A glutamate on a helix of the target, a TfoX/Sxy family protein from Chitinophagaceae, sat where both chains of an antibody Fv could reach it.

The target sequence was: MAFDEKMADRVRELIAPASANVEEKKIFGGLCFMVDDKMCVGVKADHIMLRIDPALTEGALEEEGCKPMVHGGKTMPGFVFVDNSALRTKKQLEHWVERALAYNKLASPSKKKTAAAPKKKAAAKKK

The starting antibody was: VH: QVQLVQSGAEVKKPGASVKVSCKASGYTSIYALVNWMRQAPGQGLEWMGWIITGSGKTTYADKFQGRVTFTLDTSISTAYMELSRLRSDDTAVYYCARQDLSINPNQKPKWGQGTLVTVSS VL: DVVMTQSPLSLPVTLGQPASISCRSSQSLDNGEDVSLLHWYLQKPGQSPQLLIYLASHRAWGVPDRFSGSGSGTDFTLKISRVEAEDVGVYYCMQLFYRPYTFGQGTKLEIK

This is the structural model for those sequences.
């Protein structure tokens, strides 16, 4: 397992009330939270990955602990990494997870085939 | 609801400076992106740069680098744009526009009403 | 700088008829996930600009469904299915991928 289990629990608490359709997928190197069949937050060993508003990514990169996703030498607007050291408090984590959830309502599914949402998501609403 | 109110119109001579204020009222988050734009009479829109309210970090379009300064007074929820060494072609309506970084991105950014700055001899 | 080219620059339209505005970017605005960093604004006479279309295709909150945006890469279109009197103003596309952020020249829509 290559992800921080305590961070995954913290993220799960914030995501679960936002949607009835949440799926967790173990992908090489981490745990991915799929919200409404769209990648939302990925938890790794020492950072999280977030899909946020592409138009606001440049501003987000100026915040402490936030780093760009680079592919083929090019920054990918809409994708950021945030170090666990910038996510120590509940308020710090909420700040980032809420931005990812807000964009998730507009995001399109990945061009790669995504898994169908499993039925277990209804139990998460009870918290 | 955030509302943005800008300072009033100004008339300046070439070589002077102008400082336009943009006051936010209503709910505001710690982290917002405040963009500054201008629009010369009868012309289109031009982006000047932005400032982040949480960190005070700024980005200036290269055209304005060295002449423009964005600042904040967080105690009164106000952003400022100062443009120095004014020229007649700086005559324009100046706008601030605020986008909260922690709010749903499909919500409209709020724009101030605009501030006419006239630079004439 | 990325050049945004709008066409037409002047668009007289009969009430109730469709309208279409083109915006072309000198560079691709796609982020690699089929998302284009392009917005559409309307500036009504005497008013500040207001957001109509977000990320090429999403209507901003409160925008009527007669407005639609489409396109990707370098070519984008704003359509109004039936023009109404309150649609009069200047339409701008704006790219937010490359600094400095840049606007098209504007398309002035008028009722003829």
């Amino acid at each position: 397992m290559a992800f921080d289990e305590k961070m995954a629990d913290r993220v799960r608490e914030l995501i679960a009330p936002a949607s009835a359709n949440v799926e967790e997928k173990k992908i090489f190197g981490g745990l991915c939270f799929m919200v409404d069949d769209k990648m939302c937050v990925g938890v790794k060993a020492d950072h999280i990955m977030l899909r946020i508003d592409p138009a606001l990514t440049e501003g987000a990169l100026e915040e402490e602990g936030c780093k760009p996703m680079v592919h083929g030498g090019k920054t990918m607007p809409g994708f950021v990494f945030v170090d666990n050291s910038a996510l120590r408090t509940k308020k710090q984590l909420e700040h980032w997870v809420e931005r990812a959830l807000a964009y998730n309502k507009l995001a399109s599914p990945s061009k790669k085939k995504t898994a169908a949402a499993p039925k277990k998501k209804a139990a998460a609403k009870k918290k | 609801q955030v509302q943005l109110v800008q300072s009033g119109a100004e008339v300046k001579k070439p070589g002077a400076s102008v400082k336009v204020s943009c006051k936010a009222s209503g709910y505001t988050s710690i982290y917002a992106l405040v963009n500054w734009m201008r629009q010369a009479p009868g012309q289109g829109l031009e982006w000047m740069g932005w400032i982040i309210t949480g960190s005070g970090k700024t980005t200036y379009a290269d055209k304005f680098q060295g002449r423009v300064t964005f600042t904040l007074d967080t105690s009164i929820s106000t952003a400022y744009m100062e443009l120095s060494r004014l020229r007649s072609d700086d005559t324009a309506v100046y706008y601030c526009a605020r986008q909260d970084l922690s709010i749903n991105p499909n919500q409209k950014p709020k724009w101030g009403q605009g501030t006419l700055v006239t630079v004439s001899s | 700088d990325v050049v945004m080219t709008q066409s037409p620059l002047s668009l007289p339209v009969t009430l109730g008829q469709p309208a279409s505005i083109s915006c072309r970017s000198s560079q691709s605005l796609d982020n690699g996930e089929d998302v284009s960093l392009l917005h559409w604004y309307l500036q009504k006479p005497g008013q500040s600009p207001q957001l109509l279309i977000y990320l090429a295709s999403h209507r901003a909150w409160g925008v009527p469904d007669r407005f639609s945006g489409s396109g990707s890469g370098t070519d984008f279109t704003l359509k109004i299915s039936r023009v109404e009197a309150e649609d009069v103003g200047v339409y701008y596309c704006m790219q937010l991928f490359y600094r400095p952020y840049t606007f098209g020249q504007g398309t002035k829509l008028e009722i003829k």

Every structure and outcome here was computed, and none was measured in an experiment. Numbering runs sequentially along each chain. Antibody residues are marked heavy or light, and all others belong to the target.

Our glutamate, E58, met heavy W50, light R99 and light Y101. The heavy chain also covered G59 and E62, while the light chain spread over D53, P54 and the loop around P77. Each variant was built on the best design so far, the reference, and ranked against it.

## Variant 1: Two lysines and an isoleucine

With heavy W50K, heavy L101I and light Y54K, predicted engagement of the target persisted about unchanged. The lysines traded aromatic contacts with E58 and D53, respectively, for salt bridges. Heavy I101 touched G59, where leucine had met L56 and made a backbone hydrogen bond to target R99. The pose shifted, and gains may have offset losses. The start remained the reference.

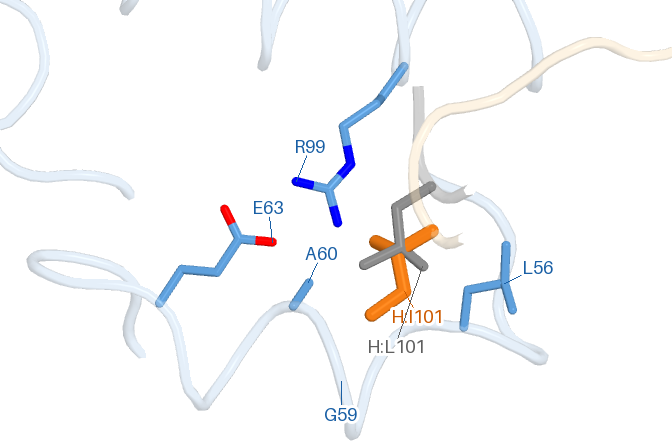
Heavy L101I is shown near target L56, G59 and R99, with the old side chain gray, the new one orange and target residues blue. The close-ups each come from a single predicted structure, whose polar contacts are dashed; only those that persist from model to model count as bonds in the text.

## Variant 2: The light-chain rim

The takeaway for light D34W with light H58I was that predicted binding deteriorated sharply. Light D34 had made no lasting contact, and light H58 only grazed L106, so the old contacts did not explain why the variant could not be placed reliably. We kept neither substitution.

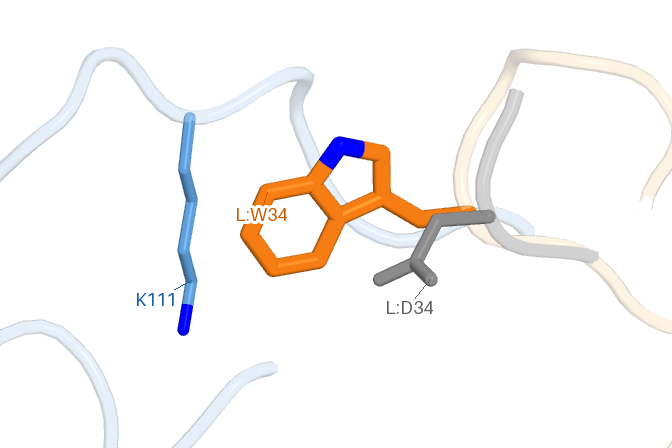
Light D34W is shown with target K111.

## Variant 3: A lysine in CDR-L3

Our calculations indicated that light Y101K favored complex formation with the target. The tyrosine had leaned on E58 and hydrogen-bonded to it. Lysine formed a salt bridge instead, and light L96 gained contact with A55. A positive charge probably suited this carboxylate better than a neutral hydroxyl. This variant became the reference.

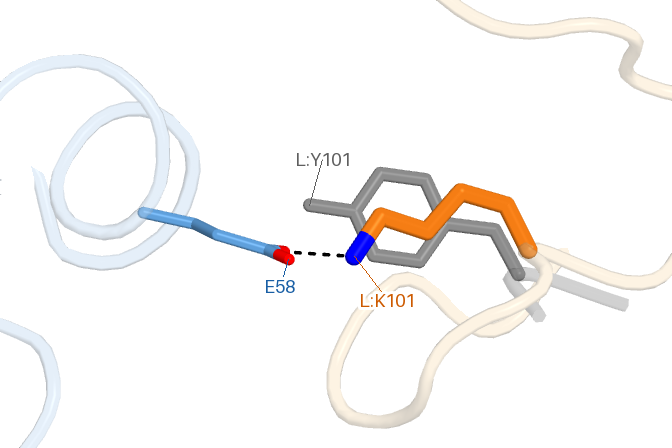
Light Y101K is shown with target E58.

## Variant 4: Two leucines

Modelled engagement by the heavy L33S, light L96Y variant waned greatly, and the reference stood. No dependable complex emerged. Heavy L33 had lacked a steady partner, whereas light L96 had rested on A55. Tyrosine may have been too bulky there, though either substitution could have been responsible.

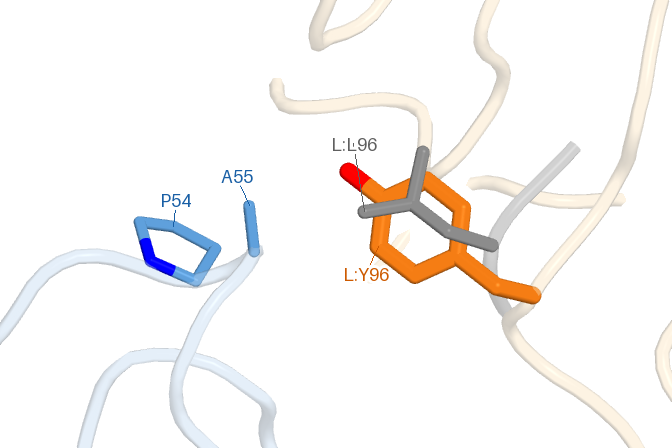
Light L96Y is shown with target P54 and A55.

## Variant 5: CDR-H2 and CDR-L1

For heavy I52F, heavy S55T and light D34G, the message was that predicted binding improved. Isoleucine had covered G59 and E62; phenylalanine lay against E62 and E63, and heavy L33 now reached G59. The ring plausibly suited the glutamates' carbon stems. The other two positions made no steady contact before or after, but could have affected loop shape. All three substitutions were carried forward.

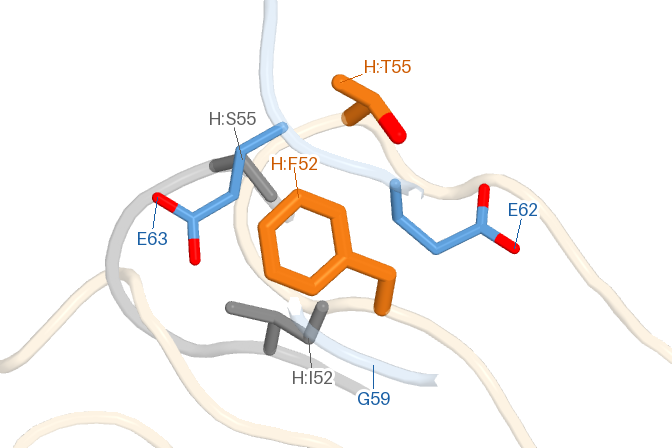
Heavy I52F and S55T are shown with target G59, E62 and E63.

## Variant 6: Three packing positions

The calculations indicated that heavy W50R, heavy P105I and light V35Y together strongly disfavored complex formation. Heavy W50 had lain against E58, heavy P105 against A102 and L106, and light V35 against P54. Disturbing all three patches may have been too much, but there was no trustworthy pose to inspect. The reference stayed.

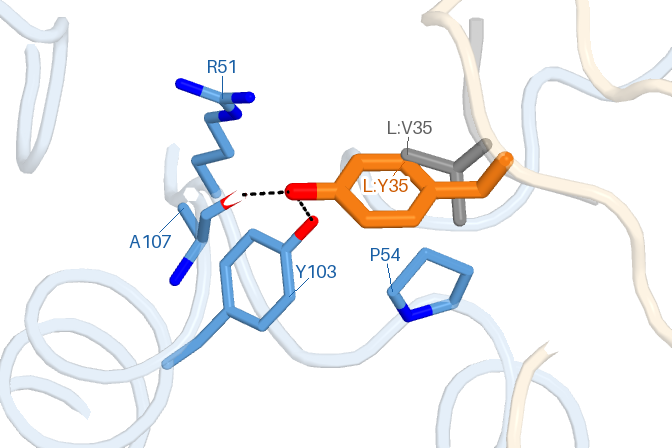
Light V35Y is shown with target R51, P54 and Y103.

## Variant 7: Proline and phenylalanine

Predicted engagement intensified with heavy I103P and light G32F. In CDR-H3, proline met target E98 and R99, where isoleucine had found no regular partner, and it may have stiffened the loop. In CDR-L1, phenylalanine covered M69, H71 and M76, where glycine had only brushed M76. Light E33 gained a salt bridge to R51, although some packing on L106 and P77 was lost. The pair entered the reference.

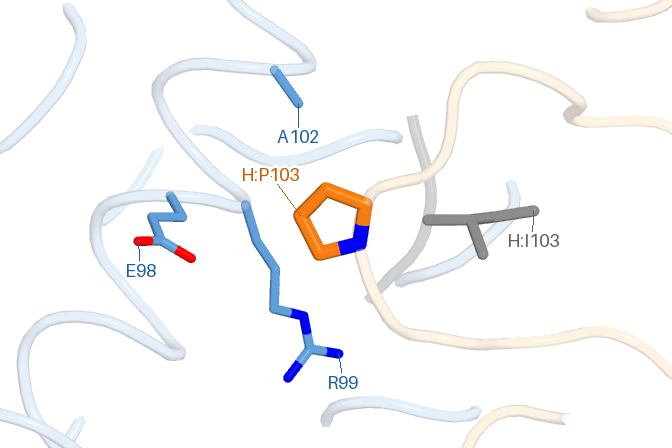
Heavy I103P is shown with target E98, R99 and A102.

## Variant 8: Histidines and an arginine

The verdict on heavy W50H, light L37R and light L96H was that computed binding deteriorated severely. No convincing pose formed, and we kept the reference. The tryptophan had contacted E58, light L37 had spanned P54 and P77, and light L96 had touched A55. Polar replacements probably matched those prolines and that alanine poorly.

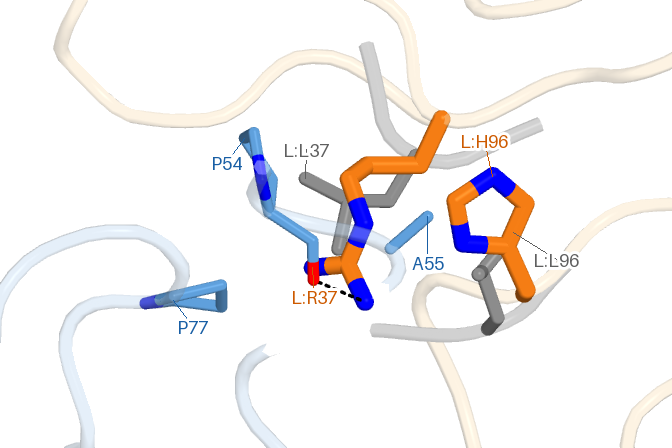
Light L37R and L96H are shown with target P54, A55 and P77.

## Variant 9: CDR-L2 and CDR-L3

By our calculations, light L55R with light F97Y strongly disfavored the complex. Arginine gave up the leucine's contact with P54 to touch A55 and form a salt bridge with D53, while tyrosine stayed on P77 as phenylalanine had. Heavy W50 and heavy T59 even gained hydrogen bonds to E62. Perhaps these polar contacts could not repay the lost packing and the cost of shedding water. The reference held.

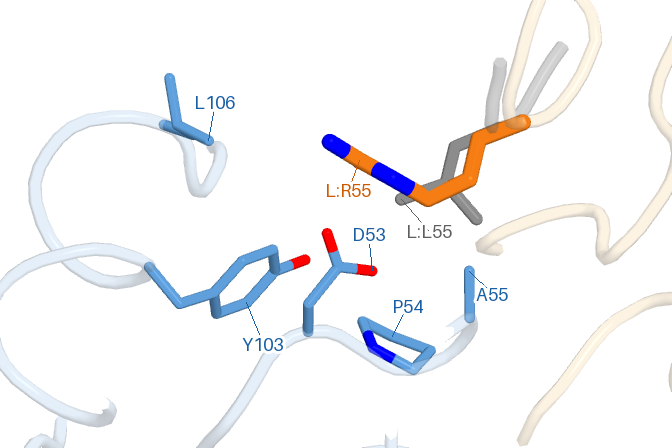
Light L55R is shown with target D53, P54 and A55.

## Variant 10: The CDR3 loops

Engagement was predicted to wane with heavy Q99N, heavy P103T and light L96A. Glutamine had rested on L56, but asparagine only skimmed it and A55, and alanine lost the leucine's contact with A55. Threonine kept the proline's partners, target E98 and R99. Shorter reach was a plausible cause, as was a looser loop. None was retained.

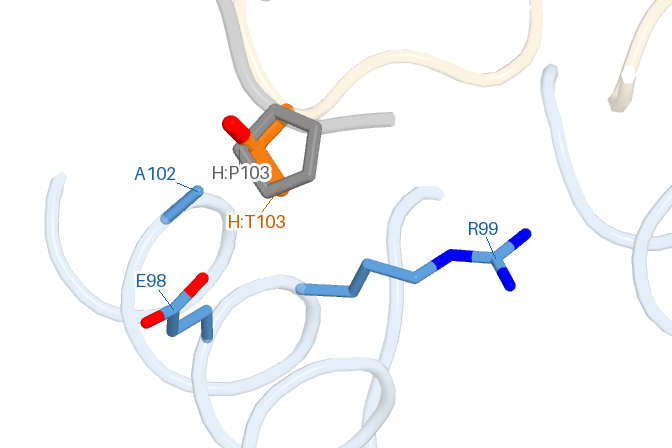
Heavy P103T is shown with target E98, R99 and A102.

## Variant 11: Partners of E58 and P77

The takeaway for heavy W50K, light N31I and light F97S was a steep fall in predicted binding. The antibody found no reliable position, so the reference stayed. Isoleucine could not reproduce the asparagine's side-chain hydrogen bonding to the P77 backbone, and the rings on E58 and P77 were gone. Since variant 1 had tolerated heavy W50K, albeit in another background, suspicion fell more on the light pair.

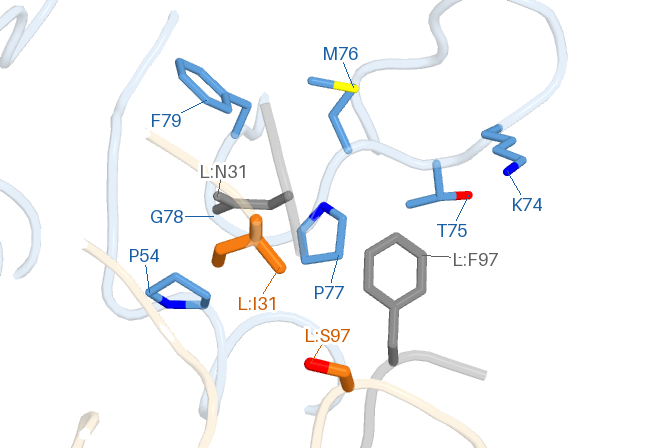
Light N31I and F97S are shown with target K74, M76 and P77.

## Variant 12: Partners of P54 and E58

Our modelling indicated that light L55F with light R99I heavily disfavored complex formation. It yielded no credible pose, and both were dropped. Isoleucine removed the charge that had paired with E58, and phenylalanine may have crowded P54, where leucine had fitted. Their effects could not be separated.

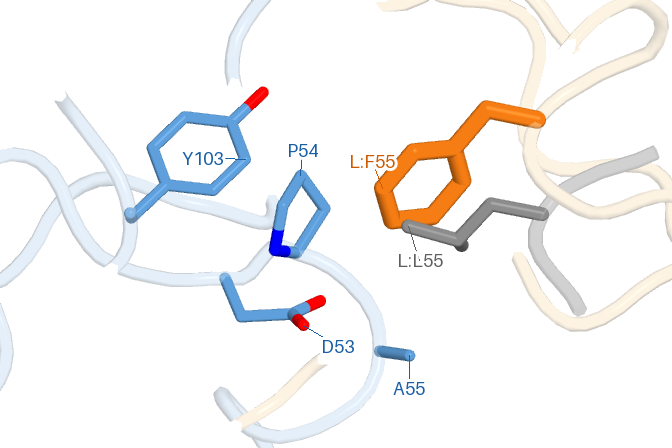
Light L55F is shown with target D53, P54 and A55.

## Variant 13: Two phenylalanines

Predicted engagement by the heavy F52H, light F32E variant remained much the same. Histidine preserved the packing on E62 and E63 and added a hydrogen bond to E63. Glutamate left M69 but still touched M76 and H71, hydrogen-bonding to the latter. Both positions seemed to accept polar side chains. The reference was unchanged.

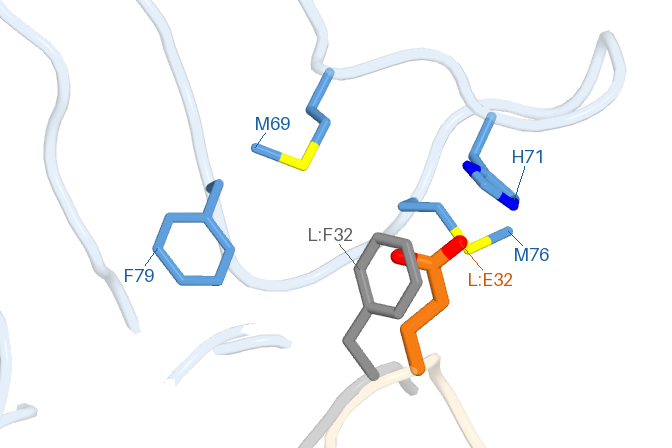
Light F32E is shown with target M69, H71 and M76.

## Variant 14: Valine and glycine

For heavy N104V with light F32G, the upshot was that computed binding held roughly steady, leaving the reference in place. Heavy position 104 had no stable contact either way. Glycine surrendered the ring's packing and merely grazed M76, while light N31 regained packing on P77 and heavy W50 hydrogen-bonded to E58. This hinted, without proof, that the proline had mattered more in variant 7.

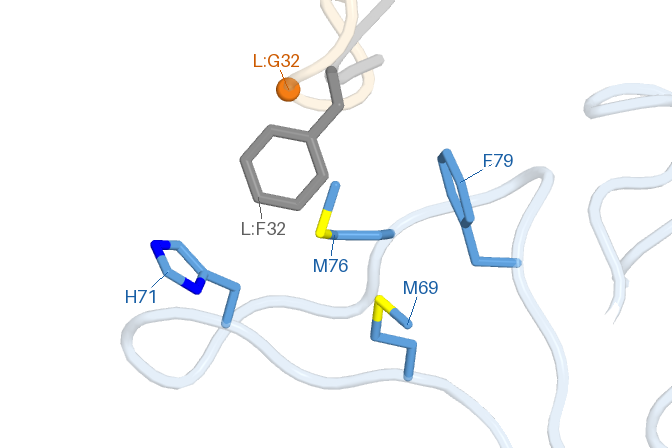
Light F32G is shown with target M69, H71 and M76.

## Variant 15: Exchanging bulk

Calculations indicated that light V35W with light F97S disfavored complex formation. Tryptophan kept the valine's contact with P54, reached L106 and A107, and hydrogen-bonded to Y103. However, serine lost the phenylalanine's hold on P77, and light F32 slipped off M69. The added surface apparently did not make up for this, and the reference stood.

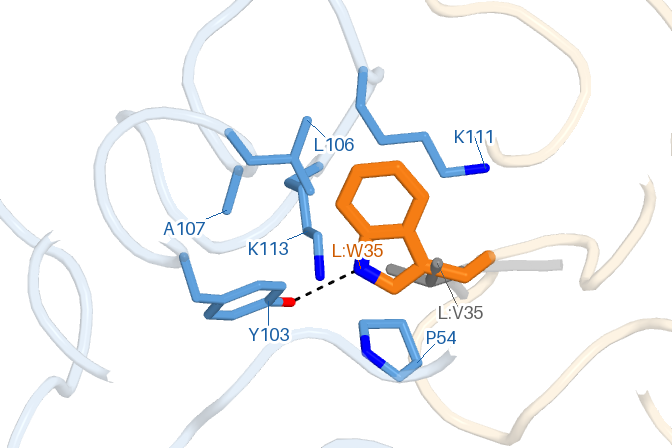
Light V35W is shown with target P54, Y103, L106 and A107.

## Variant 16: CDR-H1 and CDR-H3

Modelled engagement intensified with heavy Y31P and heavy K108G, and both joined the reference. Proline gave up the tyrosine's contact with H95, and heavy position 108 had no steady partner before or after. Heavy L33 gained E58 and heavy L101 moved from L56 to E63, while heavy K57 lost its packing on E62 and light R99 its salt bridge to E58. These contacts did not readily explain the gain; altered loop conformation was one possibility.

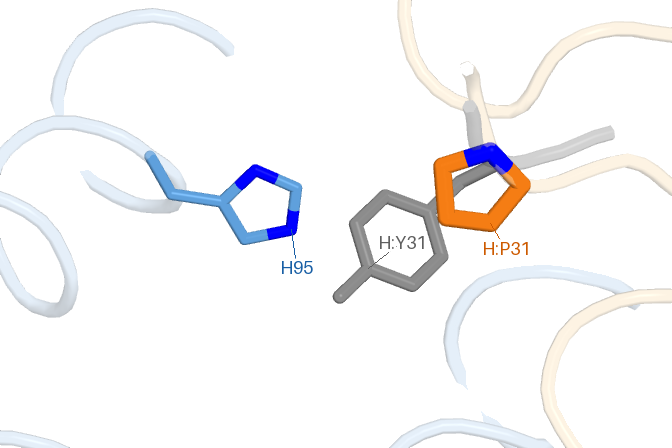
Heavy Y31P is shown with target H95.

## Variant 17: Three different rings

The takeaway for heavy W50P, light L55F and light F97W was that predicted binding deteriorated drastically. No reliable arrangement appeared, and the reference stayed. The original residues had met E58, P54 and P77, respectively. Proline may have distorted the heavy-chain backbone, and the larger light-chain side chains may have crowded the target's prolines.

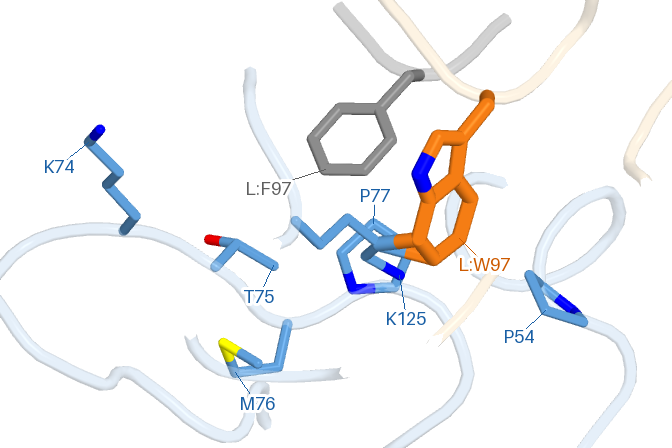
Light F97W is shown with target P54, K74 and P77.

## What the predictions favored

Variant 16 was the best overall, with predicted binding far better than the start's. It carried heavy Y31P, I52F, S55T, I103P and K108G, and light G32F, D34G and Y101K.

Its sequence was: VH: QVQLVQSGAEVKKPGASVKVSCKASGYTSIPALVNWMRQAPGQGLEWMGWIFTGTGKTTYADKFQGRVTFTLDTSISTAYMELSRLRSDDTAVYYCARQDLSPNPNQGPKWGQGTLVTVSS VL: DVVMTQSPLSLPVTLGQPASISCRSSQSLDNFEGVSLLHWYLQKPGQSPQLLIYLASHRAWGVPDRFSGSGSGTDFTLKISRVEAEDVGVYYCMQLFYRPKTFGQGTKLEIK

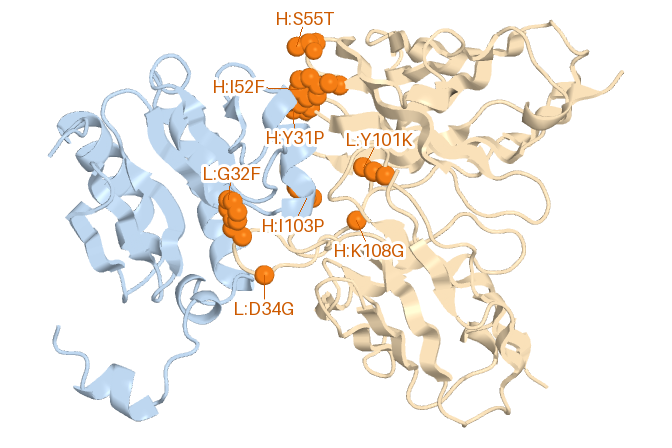
The whole final complex is shown with the target pale blue, the binder pale orange and the side chains that differ from the start as orange spheres.

Along the acidic helix, the predictions favored positive charge with packing beside it. Light K101, the only substitution tested alone, paired with E58, and heavy K57 ended up paired with E62. Heavy L33, W50, F52 and L101 supplied nonpolar surface, while heavy Q99 and P103 finished against L56.

Around the target's prolines, they favored modestly sized hydrophobic side chains: light V35, L37 and L55 on P54, light L96 on A55, and light F97 on P77. Polar partners completed the patch, with light N31 at the P77 backbone, light Y54 at D53 and light E33 at R51. Light position 32 appeared permissive.

The warnings came from combined substitutions, so they were less certain for any one position. The predictions favored keeping charge and extra bulk out of light positions 37, 55 and 96, avoiding shorter side chains at heavy 99 and light 96 and 97, and preserving the packing on P54 and P77 even when a new salt bridge was on offer.